# Shaping a minibinder against UreF

A phenylalanine, flanked by small alanines, offers a nonpolar foothold on the urease accessory protein UreF from Roseobacter denitrificans.

Target sequence: MTIHTSRIIMSTDAFLTLTQWLSPGFPVGAYAYSHGLEQVIDCGDMRDAKALQDWVEDILEHGSGTSDGILLAASYKALPEDVSRIDAIARAFASSAERVTETVDQGAAFAKAVDAIWATDLGQLCYPVAVGRAACAQGLPLDLTLEIYTHAFAANLVSAAVRLVPLGQTEGQAVLAALAPLIRQVARRCHDAGIDDLTTACMALDIAAMHHETQYSKVFRT

Starting minibinder: DRMKRFVLRIVRRFKDVDPELSDLFQEAIELLEENKVSEAIELLENSDDKDDIIVQVVIKLLKKYRAILRRKAQ

A model of the two together, with the target as the first chain:
């Protein structure tokens, strides 16, 4: 076995670049992950910090937080000629036509800004694919990229929820802080995953949703 | 039924992405609509395009679906 070790040293530029790219101020649009959140709120199930934390944990571990991370990692690792096929896979697994539009628009806005400033040539890609490709092009560590992406993903969900549920900003920040161990776990899992794991993750989500509905009904009746 | 709709949605989306794979995925869709999951898998595995990354993703999707169907039949 031949081990090729690139010297991976986190530069000051890598951390600053990624926090800039994935900050609320970066011009990627105001889209939040809105599907599921509106339904949970409409059902009255999201009333406190515990419910918010449980909801975000489900999305991170069993939903788009994991699928985005898998797509980001696949794009980062892909040969340039395979990126368009990774992007096609991202579009196919999106939950709705509206989600396809959102992730494509967000990715295009991200790529436009990064191309202009960092002189990349990213093109039009779904958002997680664009981020993975950009990080690869700039030589940024994949593990750091995934952790900051996953954190930003969670922070955006919390931010959206506190605008719609009567929670204080401090309560929202407490939830986000409590998510840190899961954020690291999801990022680590996605780092080691391949595009093949996307099908498994998406199918597992549908299986878990069916079992959760059964267990959910049983639990709340006792 | 929900899982069948999910699987068909994914394959239909891939059919629309690549014209060279469109006929292959249309044949797979027709087999899936008839609940012939194993035949759809064999169609893809025996295709000249079997090594394409999208075809491989679809093969794995269908194999997971078949495994779910087999567990429900028990």
């Amino acid at each position: 076995m031949t081990i090729h070790t690139s010297r991976i040293i986190m530069s000051t530029d890598a951390f600053l670049t990624l926090t800039q790219w994935l900050s609320p101020g970066f011009p990627v649009g105001a889209y939040a992950y809105s599907h599921g959140l509106e339904q949970v709120i409409d059902c009255g199930d999201m009333r406190d910090a515990k419910a918010l934390q449980d909801w975000v944990e489900d999305i991170l571990e069993h939903g788009s937080g994991t699928s985005d991370g898998i797509l980001l990692a696949a794009s980062y690792k892909a040969l340039p000629e395979d990126v368009s096929r990774i992007d096609a896979i991202a579009r196919a697994f999106a939950s709705s036509a509206e989600r396809v539009t959102e992730t494509v628009d967000q990715g295009a806005a991200f790529a436009k800004a990064v191309d202009a400033i960092w002189a990349t040539d990213l093109g039009q890609l779904c958002y997680p694919v664009a981020v993975g490709r950009a990080a690869c092009a700039q030589g940024l560590p994949l593990d750091l990229t995934l952790e900051i992406y996953t954190h930003a993903f969670a922070a955006n969900l919390v931010s959206a929820a506190v605008r719609l549920v009567p929670l204080g900003q401090t309560e929202g920040q407490a939830v986000l802080a409590a998510l840190a161990p899961l954020i690291r776990q999801v990022a680590r899992r996605c780092h080691d995953a391949g595009i093949d794991d996307l099908t498994t993750a998406c199918m597992a989500l549908d299986i878990a949703a069916m079992h959760h509905e059964t267990q959910y009904s049983k639990v709340f009746r006792t | 039924d929900r899982m069948k709709r999910f699987v068909l949605r994914i394959v239909r989306r891939f059919k629309d992405v690549d014209p060279e794979l469109s006929d292959l995925f249309q044949e797979a869709i027709e087999l899936l609509e008839e609940n012939k999951v194993s035949e759809a898998i064999e169609l893809l595995e025996n295709s000249d395009d079997k090594d394409d990354i999208i075809v491989q993703v679809v093969i794995k999707l269908l194999k997971k679906y078949r495994a779910i169907l087999r567990r429900k039949a028990q």

The binder has 74 residues, so every higher residue number below belongs to the target, including that phenylalanine, Phe93. Each variant is compared with the working design, the best so far. All structures and outcomes are computed predictions, untested by experiment.

## 1. R2H+I10V

In binder helix 1, Arg2 rests on the target's Met210, and Ile10 on Ala92 and Phe93. Frankly, the mutant looks like a wash in the model. His2 and Val10 keep the same partners, suggesting that smaller side chains suffice.

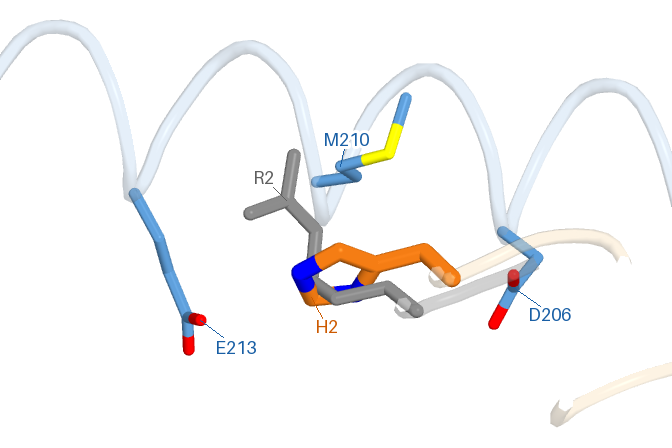
R2H near Asp206, Met210 and Glu213, with the old side chain gray, the new orange and target residues blue. Each close-up shows one of several predicted models, with close polar atoms joined by dashes; only those that persist from model to model count as bonds in the text.

## 2. R13V+D18Y

Arg13 in helix 1 hydrogen-bonds to the backbone of Ala92 and Ala94, while loop residue Asp18 forms a salt bridge with Arg85. The variant is predicted to lose much of its affinity. It cannot be placed reliably on the target, so blaming the removal of both charged groups remains an inference.

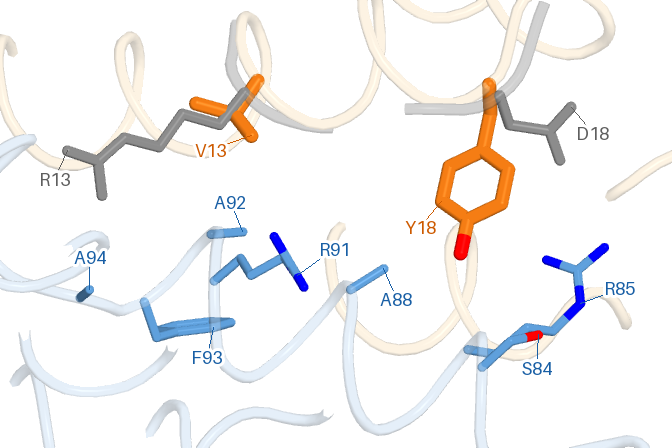
R13V+D18Y with target Arg85, Ala92 and Ala94.

## 3. R9L+R13Q

Arg9 in helix 1 grazes Ala94 and Ser95, and Arg13 bonds to the target backbone. The predicted outcome is essentially unchanged affinity. Leu9 meets Ser96, while Gln13 keeps Ala92 but drops the hydrogen bonds, which may be dispensable or offset by new packing.

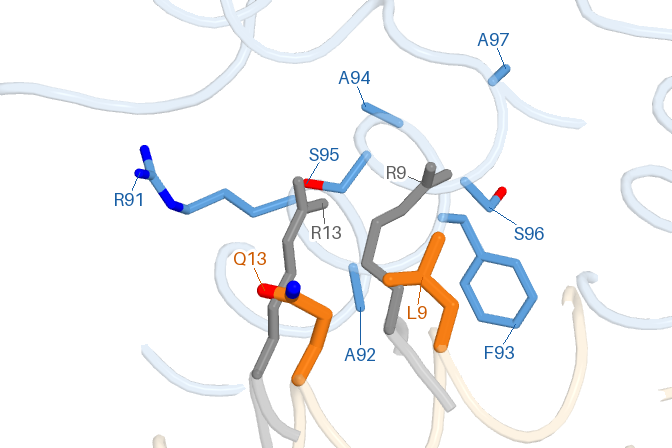
R9L+R13Q with target Ala92, Ala94 and Ser96.

## 4. V57W+I68L

In helix 4, Val57 sits against Phe93, and Ile68 brushes Met203 and Ile207. Checked in silico, the pair looks like a downgrade. Trp57 reaches Ile89, Ile195, Leu198 and Thr199, while Leu68 finds no lasting partner. The bulky indole may shift the binder, since Arg13 loses its backbone bonds.

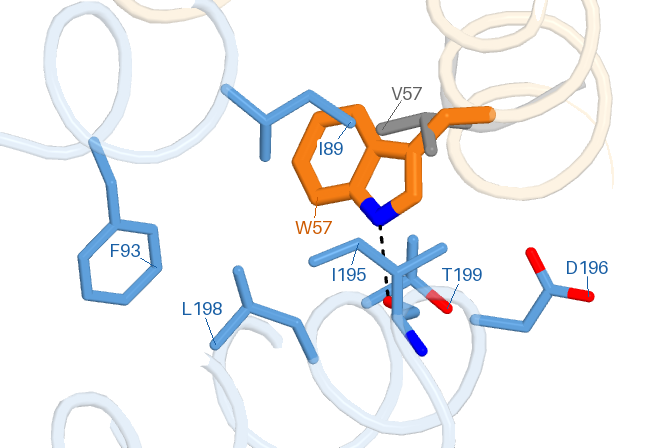
V57W with target Ile89, Phe93 and Ile195.

## 5. I10V+K64D

Ile10 covers Ala92 and Phe93, and Lys64 in helix 4 lies against Thr200 and Met203. Affinity is estimated to be higher than the working design's. Val10 keeps its partners, Asp64 hydrogen-bonds to Thr199 and Thr200, and Lys60 trades its Asp196 salt bridge for a bond to Thr199. A carboxylate plausibly suits these hydroxyls, though neither substitution is tested alone. Both carry forward.

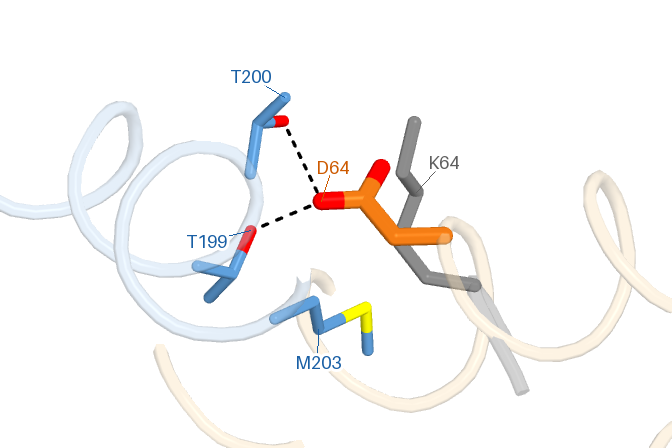
K64D with target Thr199, Thr200 and Met203.

## 6. R2H+L69P

Arg2 now only skims Met210, and Leu69 in helix 4 has no stable target contact. Honestly, the modelled mutant looks no different in quality. His2 touches Met210 and hydrogen-bonds to Asp206, while Pro69 stays off the interface. Proline disrupts helices, but perhaps costs little this near the chain's end.

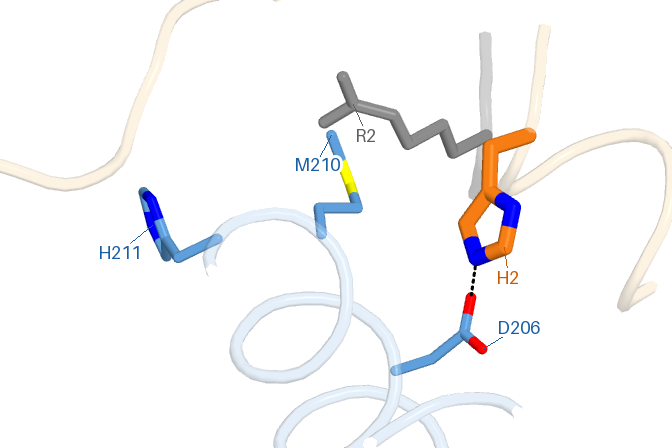
R2H with target Asp206, Met210 and His211.

## 7. M3A+F14L

In helix 1, Met3 contacts Met203 and Ile207, and Phe14 contacts Ile89, Ala92 and Phe93. The variant gains greatly in predicted affinity and becomes the working design. The Ala3 backbone bonds to Asp206, and Leu14 retains Ile89 and Ala92. Less bulk may let the helix seat better, but the credit cannot be divided.

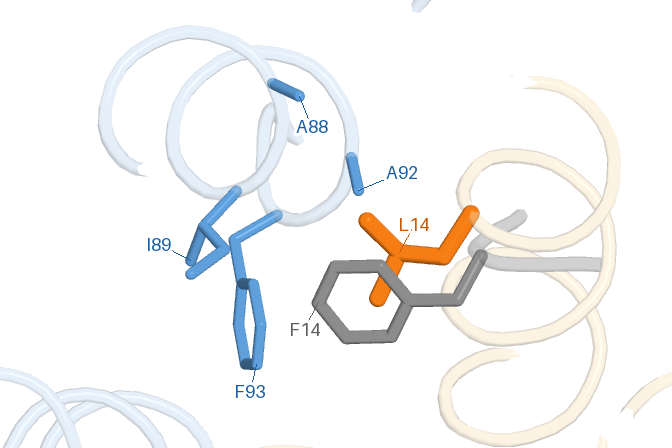
F14L with target Ile89, Ala92 and Phe93.

## 8. V17L+D18V

Val17, ending helix 1, touches Ala88, and Asp18 pairs with Arg85. The predicted outcome is a slight gain of affinity, and both substitutions are kept. Leu17 extends to Arg91. Val18 scarcely meets the target, but Glu20 in helix 2 takes up the Arg85 salt bridge, which may compensate.

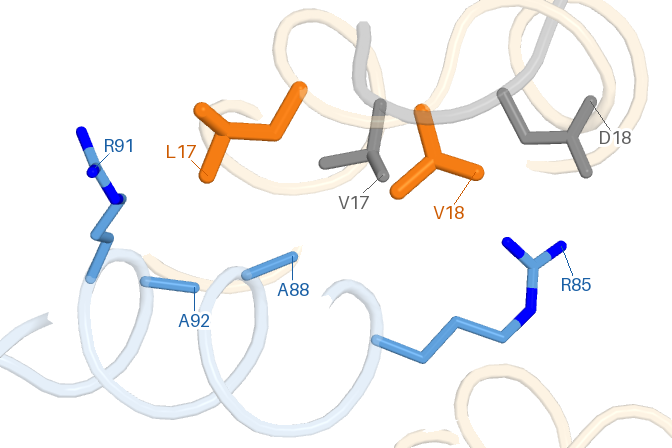
V17L+D18V with target Arg85, Ala88 and Arg91.

## 9. A3F+F6H

Ala3 now grazes Met203, while Phe6 in helix 1 nestles among Phe93, Cys202 and Met203. In silico, the exchange comes out even. Both new rings reach Leu205, and His6 keeps Met203, so fresh packing may balance what is lost.

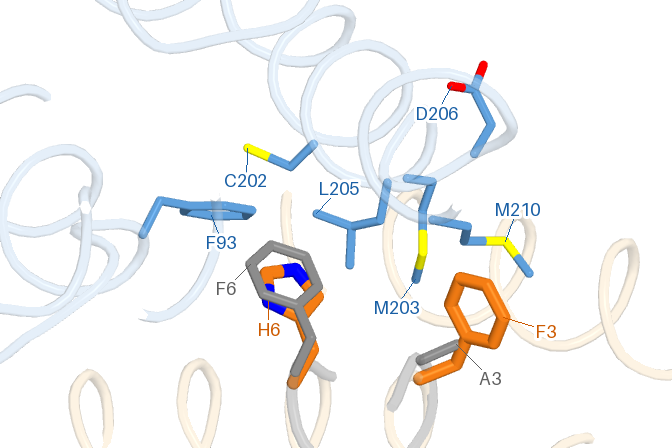
A3F+F6H with target Phe93, Met203 and Leu205.

## 10. F6Y+D64T

Phe6 lies in its nonpolar patch, and Asp64 bonds to Thr199 and Thr200. Estimated affinity is close to the working design's. Tyr6 keeps the packing and adds a hydrogen bond to the Phe93 backbone, possibly making up for Thr64 bonding only to Thr199.

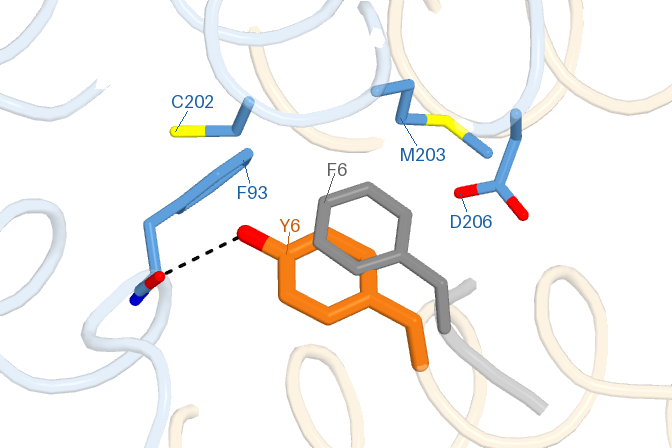
F6Y with target Phe93, Cys202 and Met203.

## 11. A3P+I68V

Ala3 hardly reaches Met203, whereas Ile68 now rests on Met203 and Ile207. The mutant looks like a draw in the model. Pro3 touches Met210, and Val68 keeps both partners. Proline is often tolerated in a helix's first turn, which may apply here.

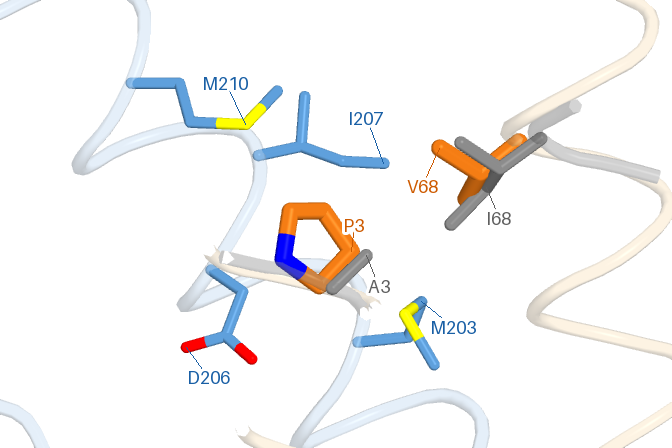
A3P+I68V with target Met203, Ile207 and Met210.

## 12. D52Q+K60Y

Loop residue Asp52 forms a salt bridge with Arg85. Lys60 in helix 4 lies along Asp196 and hydrogen-bonds to Thr199 and Thr200. The variant is predicted to lose affinity sharply. Gln52 only brushes Arg85, and Tyr60 retains just the Asp196 contact. Either loss of polar bonding, or both, could be responsible.

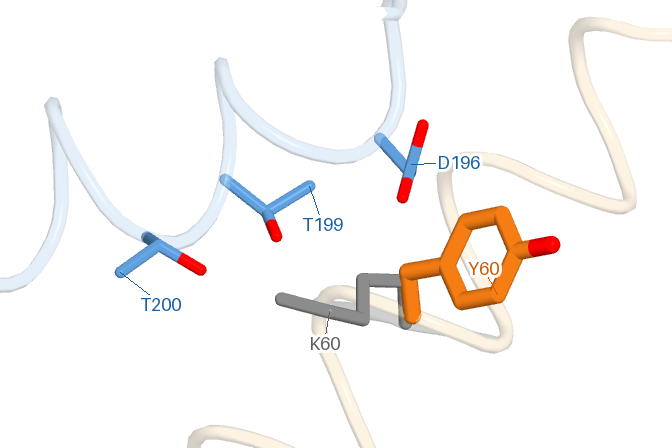
K60Y with target Asp196, Thr199 and Thr200.

## 13. R2Y+I53V

Arg2 touches Met210 and pairs with Glu213, while Ile53 in helix 4 contacts Arg85 and Ile195. The prediction is little change in affinity. Tyr2 moves to Asp206 and Arg221, and Val53 gives up Ile195. Position 2 seems able to find alternative partners.

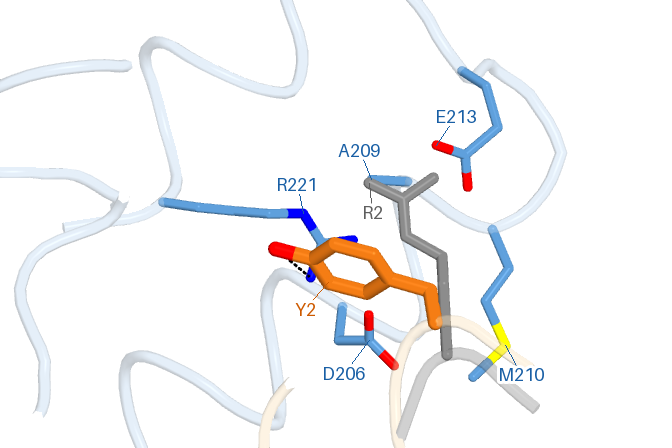
R2Y with target Asp206, Glu213 and Arg221.

## 14. L61F+I68R

In helix 4, Leu61 meets Phe93 and Thr199, and Ile68 meets Met203 and Ile207. Checked computationally, this looks like a wash. Phe61 adds Met203, and Arg68 forms a salt bridge with Asp206. Phe6 loses Met203, however, so packing may merely be redistributed.

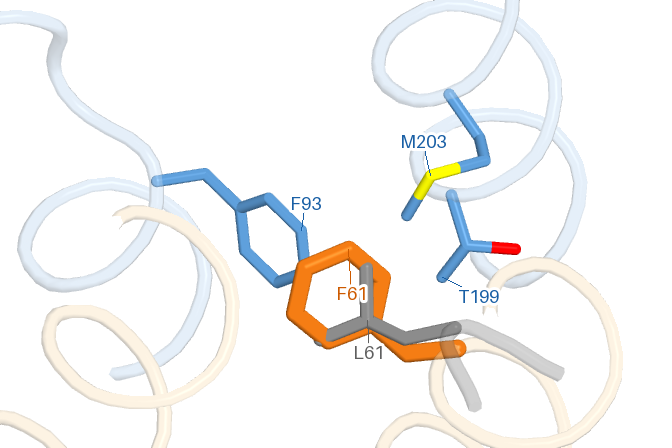
L61F with target Phe93, Thr199 and Met203.

## 15. R9H+I54E

Arg9 skims Ala94 and Ser95, while Ile54 in helix 4 presses against Arg85 and Ile89. Affinity is estimated to fall below the working design's. His9 bonds to the Ala94 backbone. Glu54 pairs with Arg85 but leaves Ile89, and Glu20 loses its own bridge. The likely cost is nonpolar packing surrendered for no additional salt bridge.

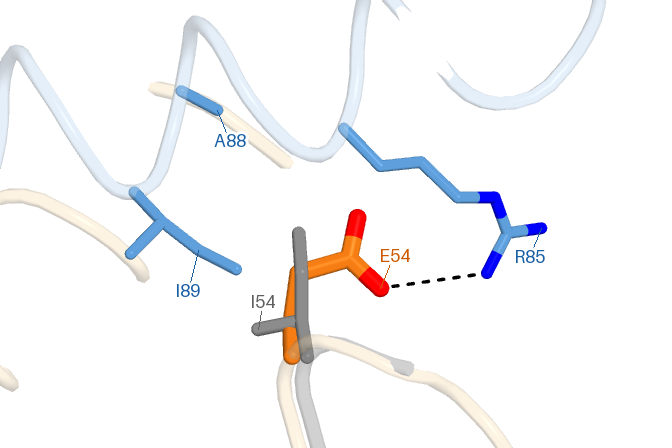
I54E with target Arg85, Ala88 and Ile89.

## 16. R2H+F6Y

Arg2 engages Met210 and Glu213, and Phe6 contacts Phe93, Cys202 and Met203. Honestly, the prediction looks like a sideways step. His2 shifts to Asp206 and Ala209, while Tyr6 bonds to the Phe93 backbone and touches Cys202 and Leu205. Again, the added hydroxyl brings no evident net benefit.

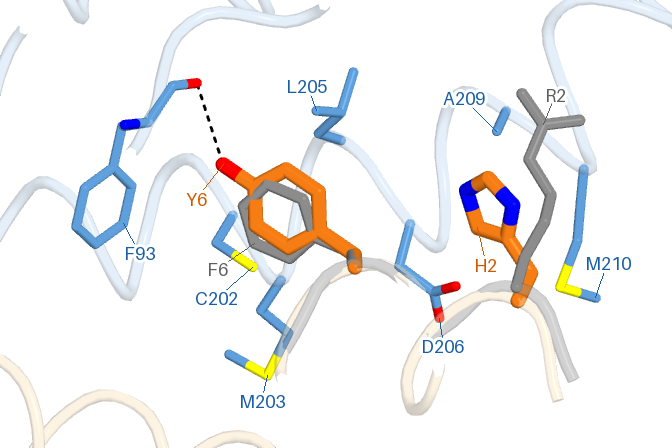
R2H+F6Y with target Phe93, Cys202, Asp206 and Ala209.

## 17. I54V+I68V

Ile54 contacts Arg85 and Ile89, and Ile68 contacts Met203 and Ile207. The variant is expected to keep its affinity. Both valines preserve these contacts, suggesting that nonpolar character matters more than one extra carbon.

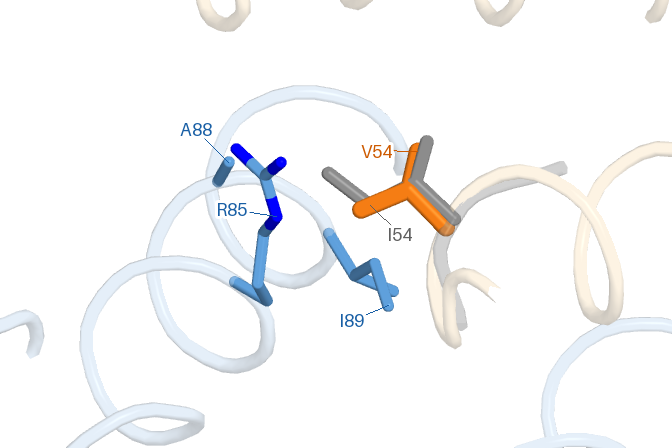
I54V with target Arg85, Ala88 and Ile89.

## What this target wants

The best overall is design 8, which carries M3A+I10V+F14L+V17L+D18V+K64D. It is predicted to be far better than the start, with a confidently modelled interface.

Final sequence: DRAKRFVLRVVRRLKDLVPELSDLFQEAIELLEENKVSEAIELLENSDDKDDIIVQVVIKLLKDYRAILRRKAQ

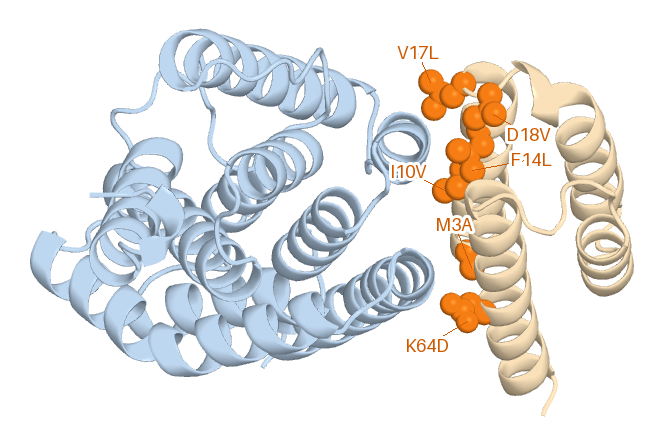
The final complex, with the target pale blue, the binder pale orange and side chains that differ from the start as orange spheres.

The predictions favor a nonpolar face of moderate bulk over the target's Ala88, Ile89, Ala92 and Phe93. The binder supplies a ring at 6, valines at 10 and 57, leucines at 14, 17 and 61, and isoleucine or valine at 54. The largest modelled gain comes from shrinking positions 3 and 14 together.

Around that face, they favor polar partners: binder Asp52 and Glu20 for the target's Arg85, and binder Lys60 and Asp64 for Thr199 and Thr200. Arg13 bonds to the target backbone, though glutamine is tolerated alongside Leu9. Positions 2 and 68 accept varied side chains.

The warnings all come from paired substitutions, so individual blame is uncertain. The predictions argue against tryptophan at 57, glutamate at 54, valine at 13 combined with tyrosine at 18, and giving up the polar bonds of Asp52 and Lys60 together.